A protein surface that mixes hydrophobic side chains with carboxylates poses a chemical problem, since excluding water favors the former and is costly for the latter. The acyl carrier protein of Burkholderia presented such a site, largely helical, to a nanobody. All structures and binding outcomes were computed, and none was measured.

The target sequence was: MNQDIKRIVAQILRLSGPDQVADSASLFRELNMSPIDYVALCDALHTKVDHRVNLDNLWPFDHMLLDPQWHTGTEWTDAGWKQVCDLMNWPARDKCGAQNLDEHFSVNYIGRRIAQFG

The starting nanobody, numbered sequentially like the target, was: EVQLQASGGGLVQPGGSLRLSCAASGITLKPYIMSWYRQAPGKQREVVATILGVSLKGYQDSVEGRFTISRDMAKNTVYLQMNSLKPEDTAVYFCNALDTKNPSLDYWGQGTQVTVSS

Computed backbone of the complex, before any changes:
């Protein structure tokens, strides 16, 4: 259920209400969520929705970019890309850069990601 | 013992470019939000750009498309590439490190002057 997540997002981004947050809207690109907003989102989700959420596991791809087992510095390894597809719940597909992942950080993604902890 | 050393300011003509650097010691950059702020005479200090990790970035509207924040984890350094500089960008620029696990605790570097003038 995405309504609680939308309420939190709207409050953090100082929007007039949760109806301003479409389920599929990219929070980073369409709603201009900053790194400070992202940390606040993780804290609010941890406190109000699921205590297992943290900034490292909600959007884990930034950490994966720094680990040579997942990313060479220029491209995903095969293992890294498989992990990206698993976390995104995507069928196998051609690799893309991390910048192309940003558009998929949405309320729908957050709901699905939290379900993956259980 | 945390120290942030900002450098790279100077005098430049409108349309010019500068690259600011903020070298950190006493912390590792990974768990910190790194930001560039600026303060023009008679104005409040304002955030210009933020970065978490290597890819989560945010910008003030007036600089988006012209400024790029980045970090080099091996050098423990954050950069602000400023292109298409305008007289309105004239300010003292400061770097800031905000601990994501203790957000009431942050550190400031000394400022570096950027002047955009004919």
């Amino acid at each position: 259920m995405n309504q609680d997540i939308k309420r939190i997002v709207a409050q953090i981004l100082r929007l007039s209400g949760p109806d301003q947050v479409a389920d599929s809207a990219s929070l980073f690109r369409e709603l201009n969520m900053s790194p400070i907003d992202y940390v606040a989102l993780c804290d609010a989700l941890h406190t109000k929705v699921d205590h297992r959420v943290n900034l490292d596991n909600l959007w884990p791809f930034d950490h994966m970019l720094l680990d040579p087992q997942w990313h060479t510095g220029t491209e995903w390894t095969d293992a890294g890309w498989k992990q990206v597809c698993d976390l995104m719940n995507w069928p196998a597909r051609d690799k893309c850069g991390a910048q192309n992942l940003d558009e998929h950080f949405s309320v729908n993604y957050i709901g699905r990601r939290i379900a993956q902890f259980g | 013992e945390v120290q942030l050393q900002a450098s790279g300011g100077g005098l430049v003509q409108p349309g010019g470019s500068l690259r600011l650097s903020c070298a950190a010691s006493g912390i590792t950059l990974k768990p910190y939000i790194m930001s560039w702020y600026r303060q023009a005479p008679g104005k409040q200090r304002e955030v210009v750009a933020t970065i978490l990790g290597v890819s989560l970035k945010g910008y003030q509207d007036s600089v988006e498309g012209r400024f790029t924040i980045s970090r080099d984890m091996a050098k423990n350094t954050v950069y602000l590439q400023m292109n298409s500089l305008k007289p309105e960008d004239t300010a003292v620029y400061f770097c800031n490190a905000l601990d994501t696990k203790n957000p009431s605790l942050d550190y400031w570097g000394q400022g570096t002057q950027v002047t955009v003038s004919s």

Each step made substitutions in the reference, meaning the best binder so far. The first combined Val54→Tyr and Leu56→Met in CDR2. Val54 had touched target Leu65 and made a backbone hydrogen bond to Asp62, while Leu56 lay against target Phe28, Tyr38 and Trp59. The model indicated impaired binding. Tyr54 only grazed Asp62, Met56 exchanged Trp59 for target Pro35, and binder Ser55 lost its backbone bond to Asp62, suggesting that the pair had unseated the loop.

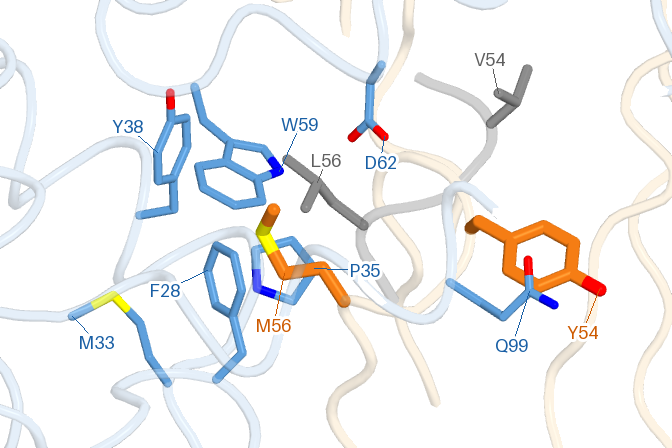
Val54→Tyr and Leu56→Met near target Phe28, Tyr38, Trp59 and Asp62, with old side chains gray, new ones orange and target residues blue. Each close-up shows one of several predicted models, with close polar atoms joined by dashes; the text follows the consensus of the predictions, so the two can differ.

The second step made Ile33→Val in CDR1, where isoleucine had rested on target Ile36 and Val39. The binder ended up with about the same predicted binding, and the reference was retained. The shorter valine only brushed these residues and Pro35, so close packing there seemed dispensable.

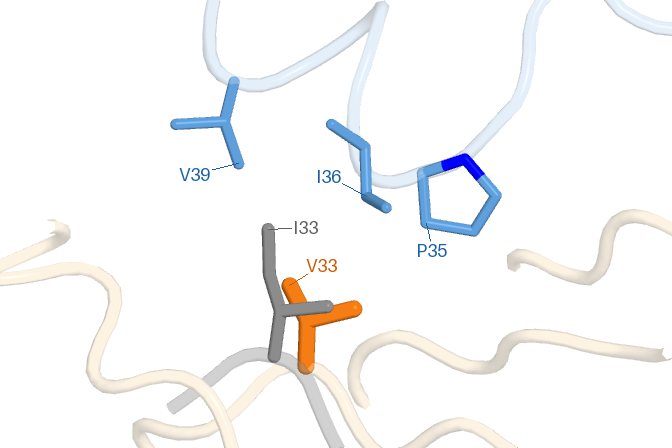
Ile33→Val beside target Pro35, Ile36 and Val39.

Ile33→Leu next altered the same contact, together with Gly58→Ile at a CDR2 position that had skimmed target Pro35. The pair appeared highly detrimental to predicted binding. No reliable binding geometry emerged, and either the altered branching at 33 or the added bulk at 58 could have been responsible.

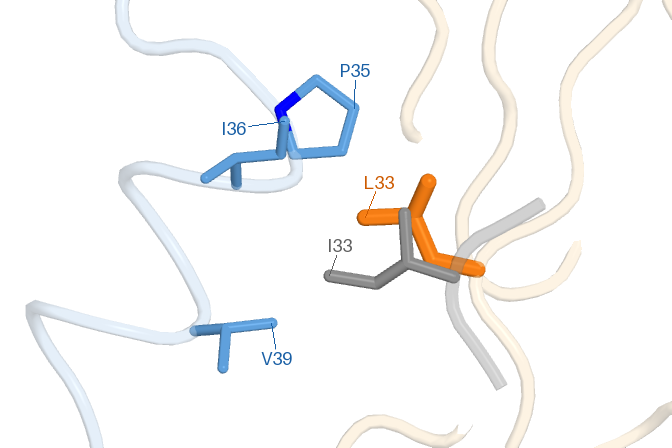
Ile33→Leu beside target Pro35, Ile36 and Val39.

Leu56→Gln alone replaced the side chain lying against target Phe28, Tyr38 and Trp59. This variant was predicted to be a much weaker binder than the reference. It could not be placed with confidence, probably because an amide among aromatic rings would give up water without finding adequate hydrogen-bond partners.

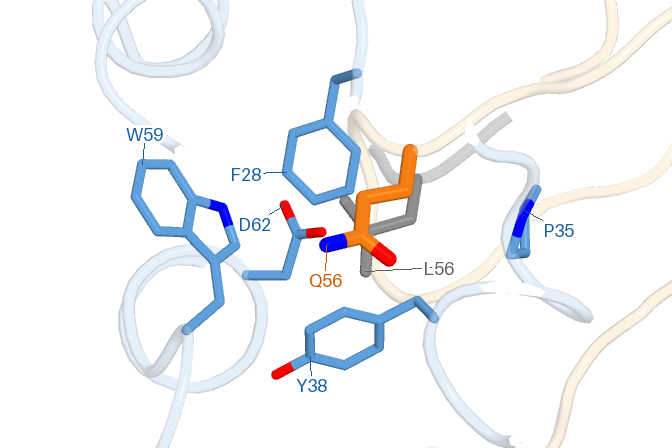
Leu56→Gln among target Phe28, Tyr38 and Trp59.

The fifth step paired Ile33→Phe, at the contact with target Ile36 and Val39, with Gly53→Ser in CDR2, where glycine had scarcely reached target Asp62. In the prediction, the binder ranked far below the reference. Its position on the target was uncertain. The phenyl ring may have crowded the interface, although its effect was not separated from that of serine.

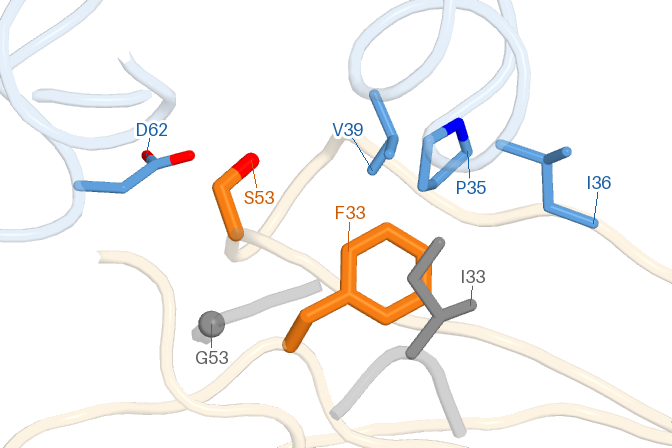
Ile33→Phe and Gly53→Ser with target Pro35, Ile36, Val39 and Asp62.

Ile33→Val then returned alongside Leu56→Ile, changing the residues that met target Ile36 and Val39 and the aromatic cluster, respectively. Computed affinity rose, and this variant became the reference. Val33 again made only light contact, whereas Ile56 kept all three aromatic partners and added target Pro35. Because Val33 alone had been neutral, the gain probably came from Ile56, whose β-branched shape may have fitted the cluster more closely.

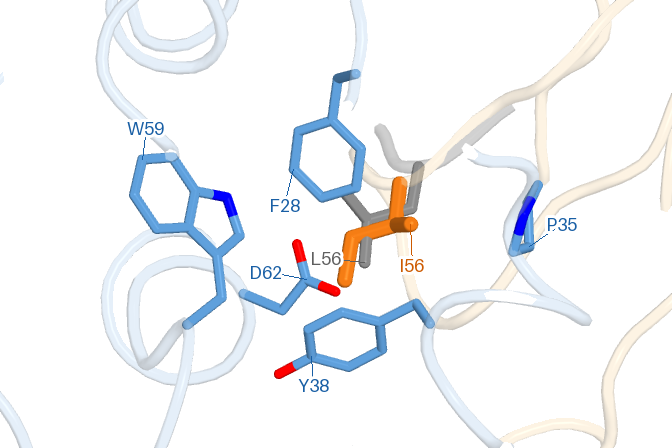
Leu56→Ile among target Phe28, Pro35, Tyr38 and Trp59.

The seventh step introduced Thr28→Ser and Val54→Asp. Thr28 in CDR1 had no persistent target contact, while Val54 now lay against target Asp62, Leu65 and Leu66. The calculation returned severely impaired binding and no dependable complex. The likelier cause was Asp54, which would bring a negative charge up to another carboxylate and two leucines, though it was not tested alone.

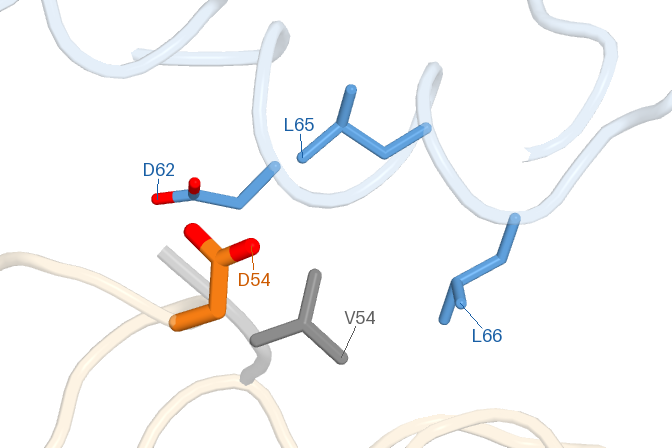
Val54→Asp near target Asp62, Leu65 and Leu66.

Leu52→Asn and Lys57→Ser followed in CDR2, where leucine had leaned on target Tyr38 and lysine had grazed Pro35. The binder ended up binding far worse in the model. No convincing arrangement was found. Loss of nonpolar cover for Tyr38 was a plausible reason, but removing a positive charge might also have mattered.

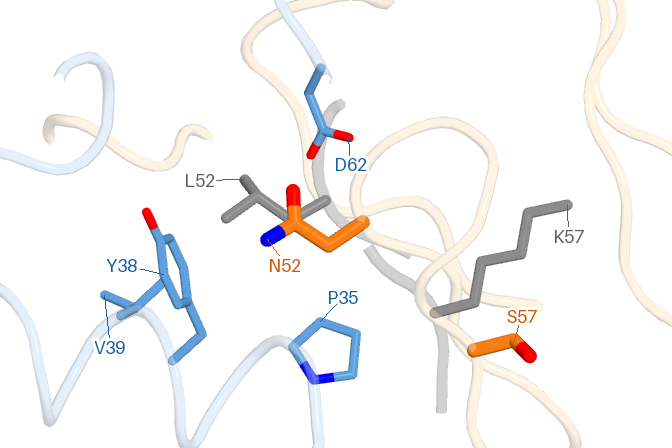
Leu52→Asn and Lys57→Ser with target Pro35, Tyr38, Val39 and Asp62.

Gly53→Lys added a side chain where there had been only marginal contact with target Asp62. The substitution appeared beneficial to predicted binding and was carried forward. Lys53 formed a salt bridge with Asp56 in a target loop, made a backbone hydrogen bond to Asp62, and lay along Asp62 and Leu66. Binder Ile56 also gained packing and a backbone bond with Asp62. Lysine seemed to suit the mixed surface, offering methylene groups to leucine and a terminal charge to aspartate.

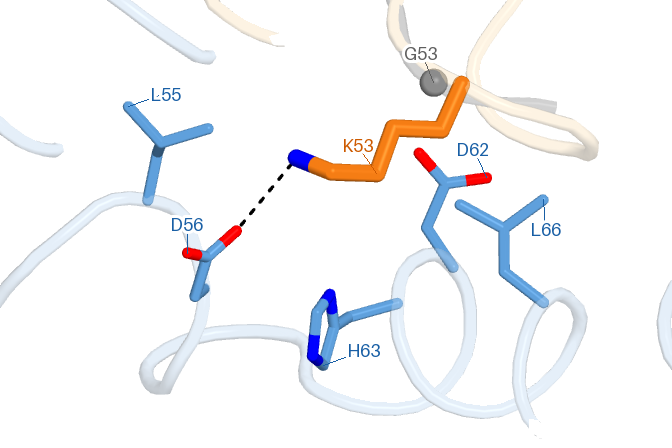
Gly53→Lys near target Asp56, Asp62, His63 and Leu66.

The tenth step combined Val54→Ala and Gly58→Ser. Val54 had contacted target Leu65 and Leu66, with a backbone bond to Asp62, and Gly58 had lightly touched Pro35. The variant was a stronger predicted binder and became the reference. Ala54 preserved the contacts of valine, and Ser58 settled against target Ser34. Either an easier fit of the small methyl group or the added serine contact could have explained the gain.

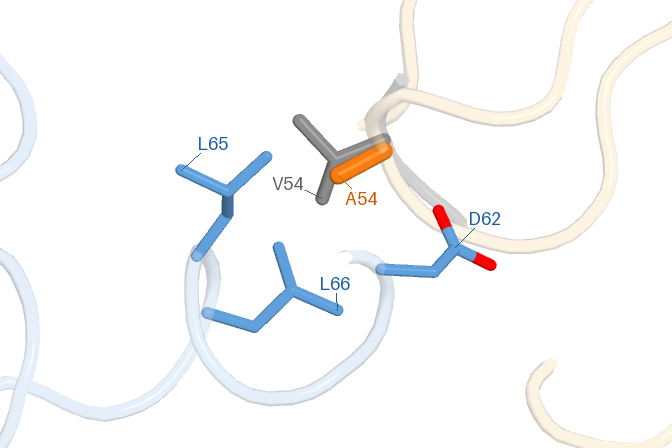
Val54→Ala near target Asp62, Leu65 and Leu66.

Lys53→Asn was then made with Thr100→Phe in CDR3. Lysine had engaged target Asp56, Asp62, His63 and Leu66, and threonine had touched target Val39 and Leu55. With these substitutions, the binder was expected to rank far below the reference. Asn53 hydrogen-bonded to Asp62 but lacked the salt bridge and the contacts with His63 and Leu66, while Phe100 retained only Val39. Losses at both positions may have contributed.

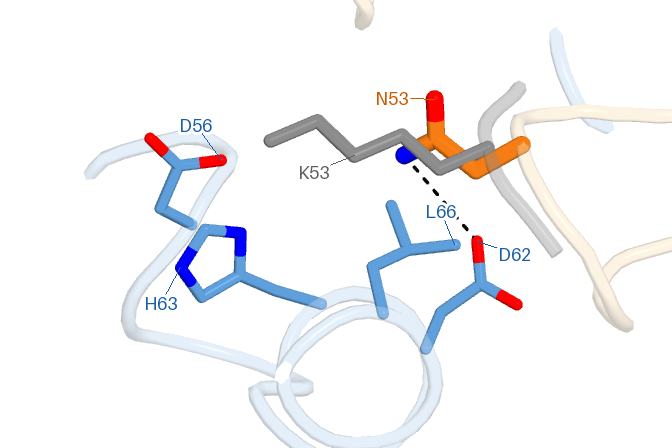
Lys53→Asn near target Asp56, Asp62, His63 and Leu66.

The twelfth step made Ile51→Phe and Leu52→Arg, at CDR2 residues that had brushed target Pro35 and rested on Tyr38, respectively. Modelled affinity sank far below that of the reference. The nanobody adopted a different orientation, with no lasting contact from Phe51 and with Arg52 forming salt bridges to target Asp62 and Asp102. These ion pairs apparently did not compensate for abandoning the earlier fit.

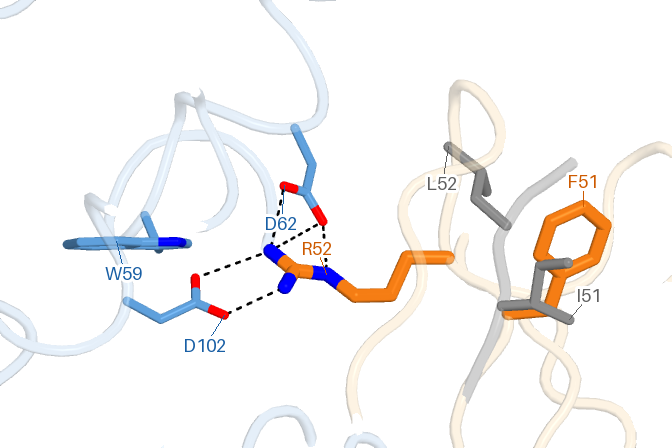
Ile51→Phe and Leu52→Arg near target Trp59, Asp62 and Asp102, with the old binder superimposed on the new pose.

Lys53→Gly next removed the side chain that paired with target Asp56 and lay along Asp62, His63 and Leu66. The model reported greatly impaired binding. Glycine hardly reached Asp62, and binder Leu98 in CDR3 lost contact with target Ile36. This single substitution isolated the contribution of lysine and suggested that it also steadied more distant parts of the interface.

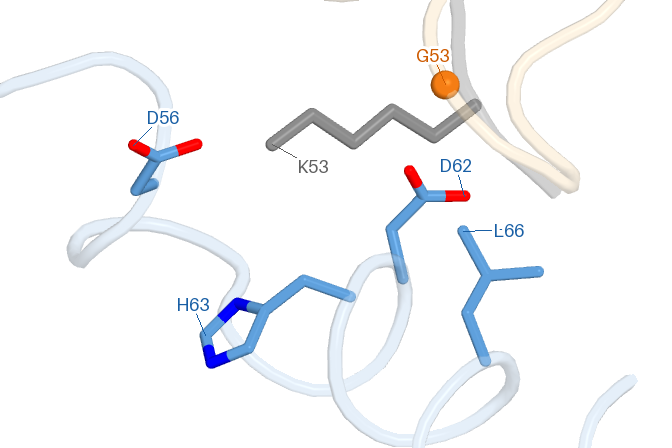
Lys53→Gly near target Asp56, Asp62, His63 and Leu66.

Leu52→Tyr and Ile56→Gln changed two binder residues adjoining target Tyr38, of which Ile56 had also contacted Phe28, Pro35, Trp59 and Asp62. The pair appeared strongly detrimental to computed binding, and no trustworthy placement resulted. This agreed with the earlier glutamine at 56, leaving the effect of Tyr52 unresolved.

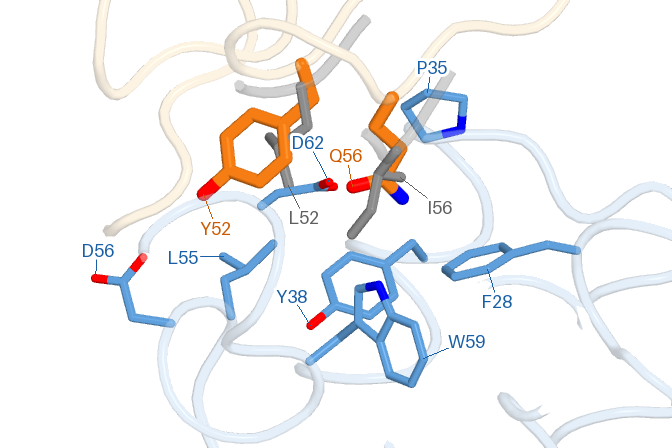
Leu52→Tyr and Ile56→Gln with target Phe28, Pro35, Tyr38, Trp59 and Asp62.

The fifteenth step paired Thr50→Val with Ser55→Arg in CDR2. Thr50 had rested on target Pro35, and Ser55 had made backbone and side-chain hydrogen bonds to Asp62. The binder ended up with far worse predicted binding. Val50 still met Pro35, while Arg55 kept the backbone bond, reached target Leu65, Ala98 and Gln99, and formed a salt bridge with Asp102. The serine hydroxyl's bond was gone, however, as was the contact of binder Leu98 with target Ile36. These losses may have outweighed the additions, although the contacts did not clearly explain so large a decline.

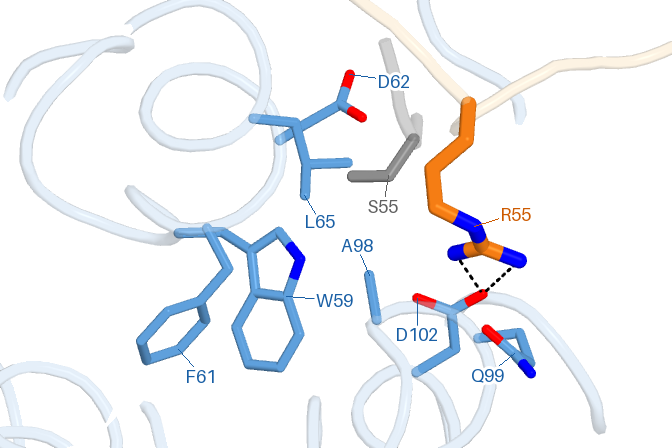
Ser55→Arg near target Asp62, Leu65, Ala98, Gln99 and Asp102.

Lys53→Asn and Ile56→Arg replaced, respectively, the partner of target Asp56 and the occupant of the aromatic cluster. Predicted affinity fell far below that of the reference. Asn53 made only glancing contacts, and Arg56 left target Tyr38 and Trp59 while forming salt bridges with Asp62 and Asp102. The binder shifted, gaining contacts with target Ile36, Val39 and Asp43 but losing the backbone bonds from its own Ala54 and Ser55 to Asp62. New charge pairs again seemed a poor exchange for the seating of CDR2.

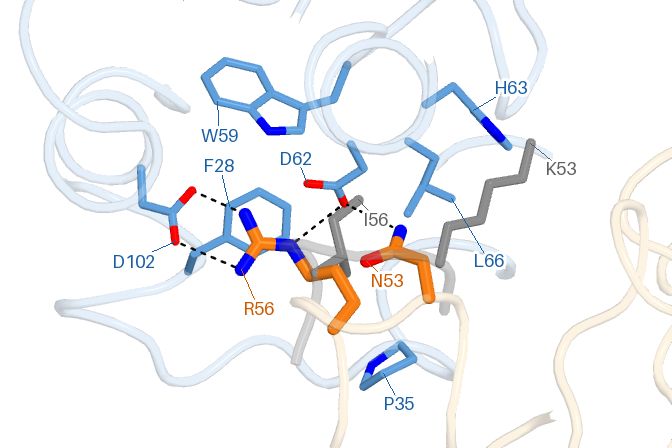
Lys53→Asn and Ile56→Arg with target Phe28, Trp59, Asp62, Leu66 and Asp102.

The best design was therefore that of the tenth step, carrying Ile33→Val, Gly53→Lys, Val54→Ala, Leu56→Ile and Gly58→Ser. Its interface was modelled with confidence, and its predicted binding was far better than that of the starting nanobody.

Its sequence was: EVQLQASGGGLVQPGGSLRLSCAASGITLKPYVMSWYRQAPGKQREVVATILKASIKSYQDSVEGRFTISRDMAKNTVYLQMNSLKPEDTAVYFCNALDTKNPSLDYWGQGTQVTVSS

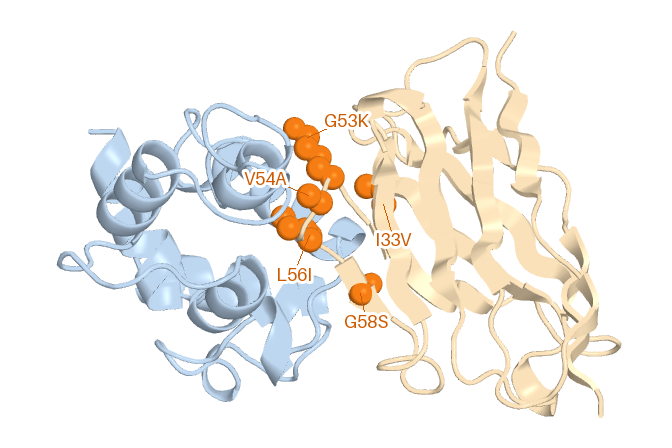
The final complex, with the target pale blue, the binder pale orange and the side chains that differ from the start as orange spheres.

Overall, the predictions favored an interface carried by CDR2, with binder residues 53 to 56 making backbone hydrogen bonds to target Asp62. The best-supported preferences were lysine at 53, reaching target Asp56, and a branched hydrophobic residue at 56, preferably isoleucine, against target Phe28, Pro35, Tyr38 and Trp59. Paired substitutions pointed less firmly to leucine at 52, a small nonpolar residue at 54, and serine at 55 and 58. Binder Thr50, framework Met73, and CDR3 Leu98 and Thr100 supplied the surrounding packing, while position 33 accepted either valine or isoleucine. The predictions disfavored removing Lys53 or making position 56 polar, as well as combinations that placed an aromatic ring at 33 or 54, an acid at 54, or arginine at 52, 55 or 56, even when that arginine formed new salt bridges.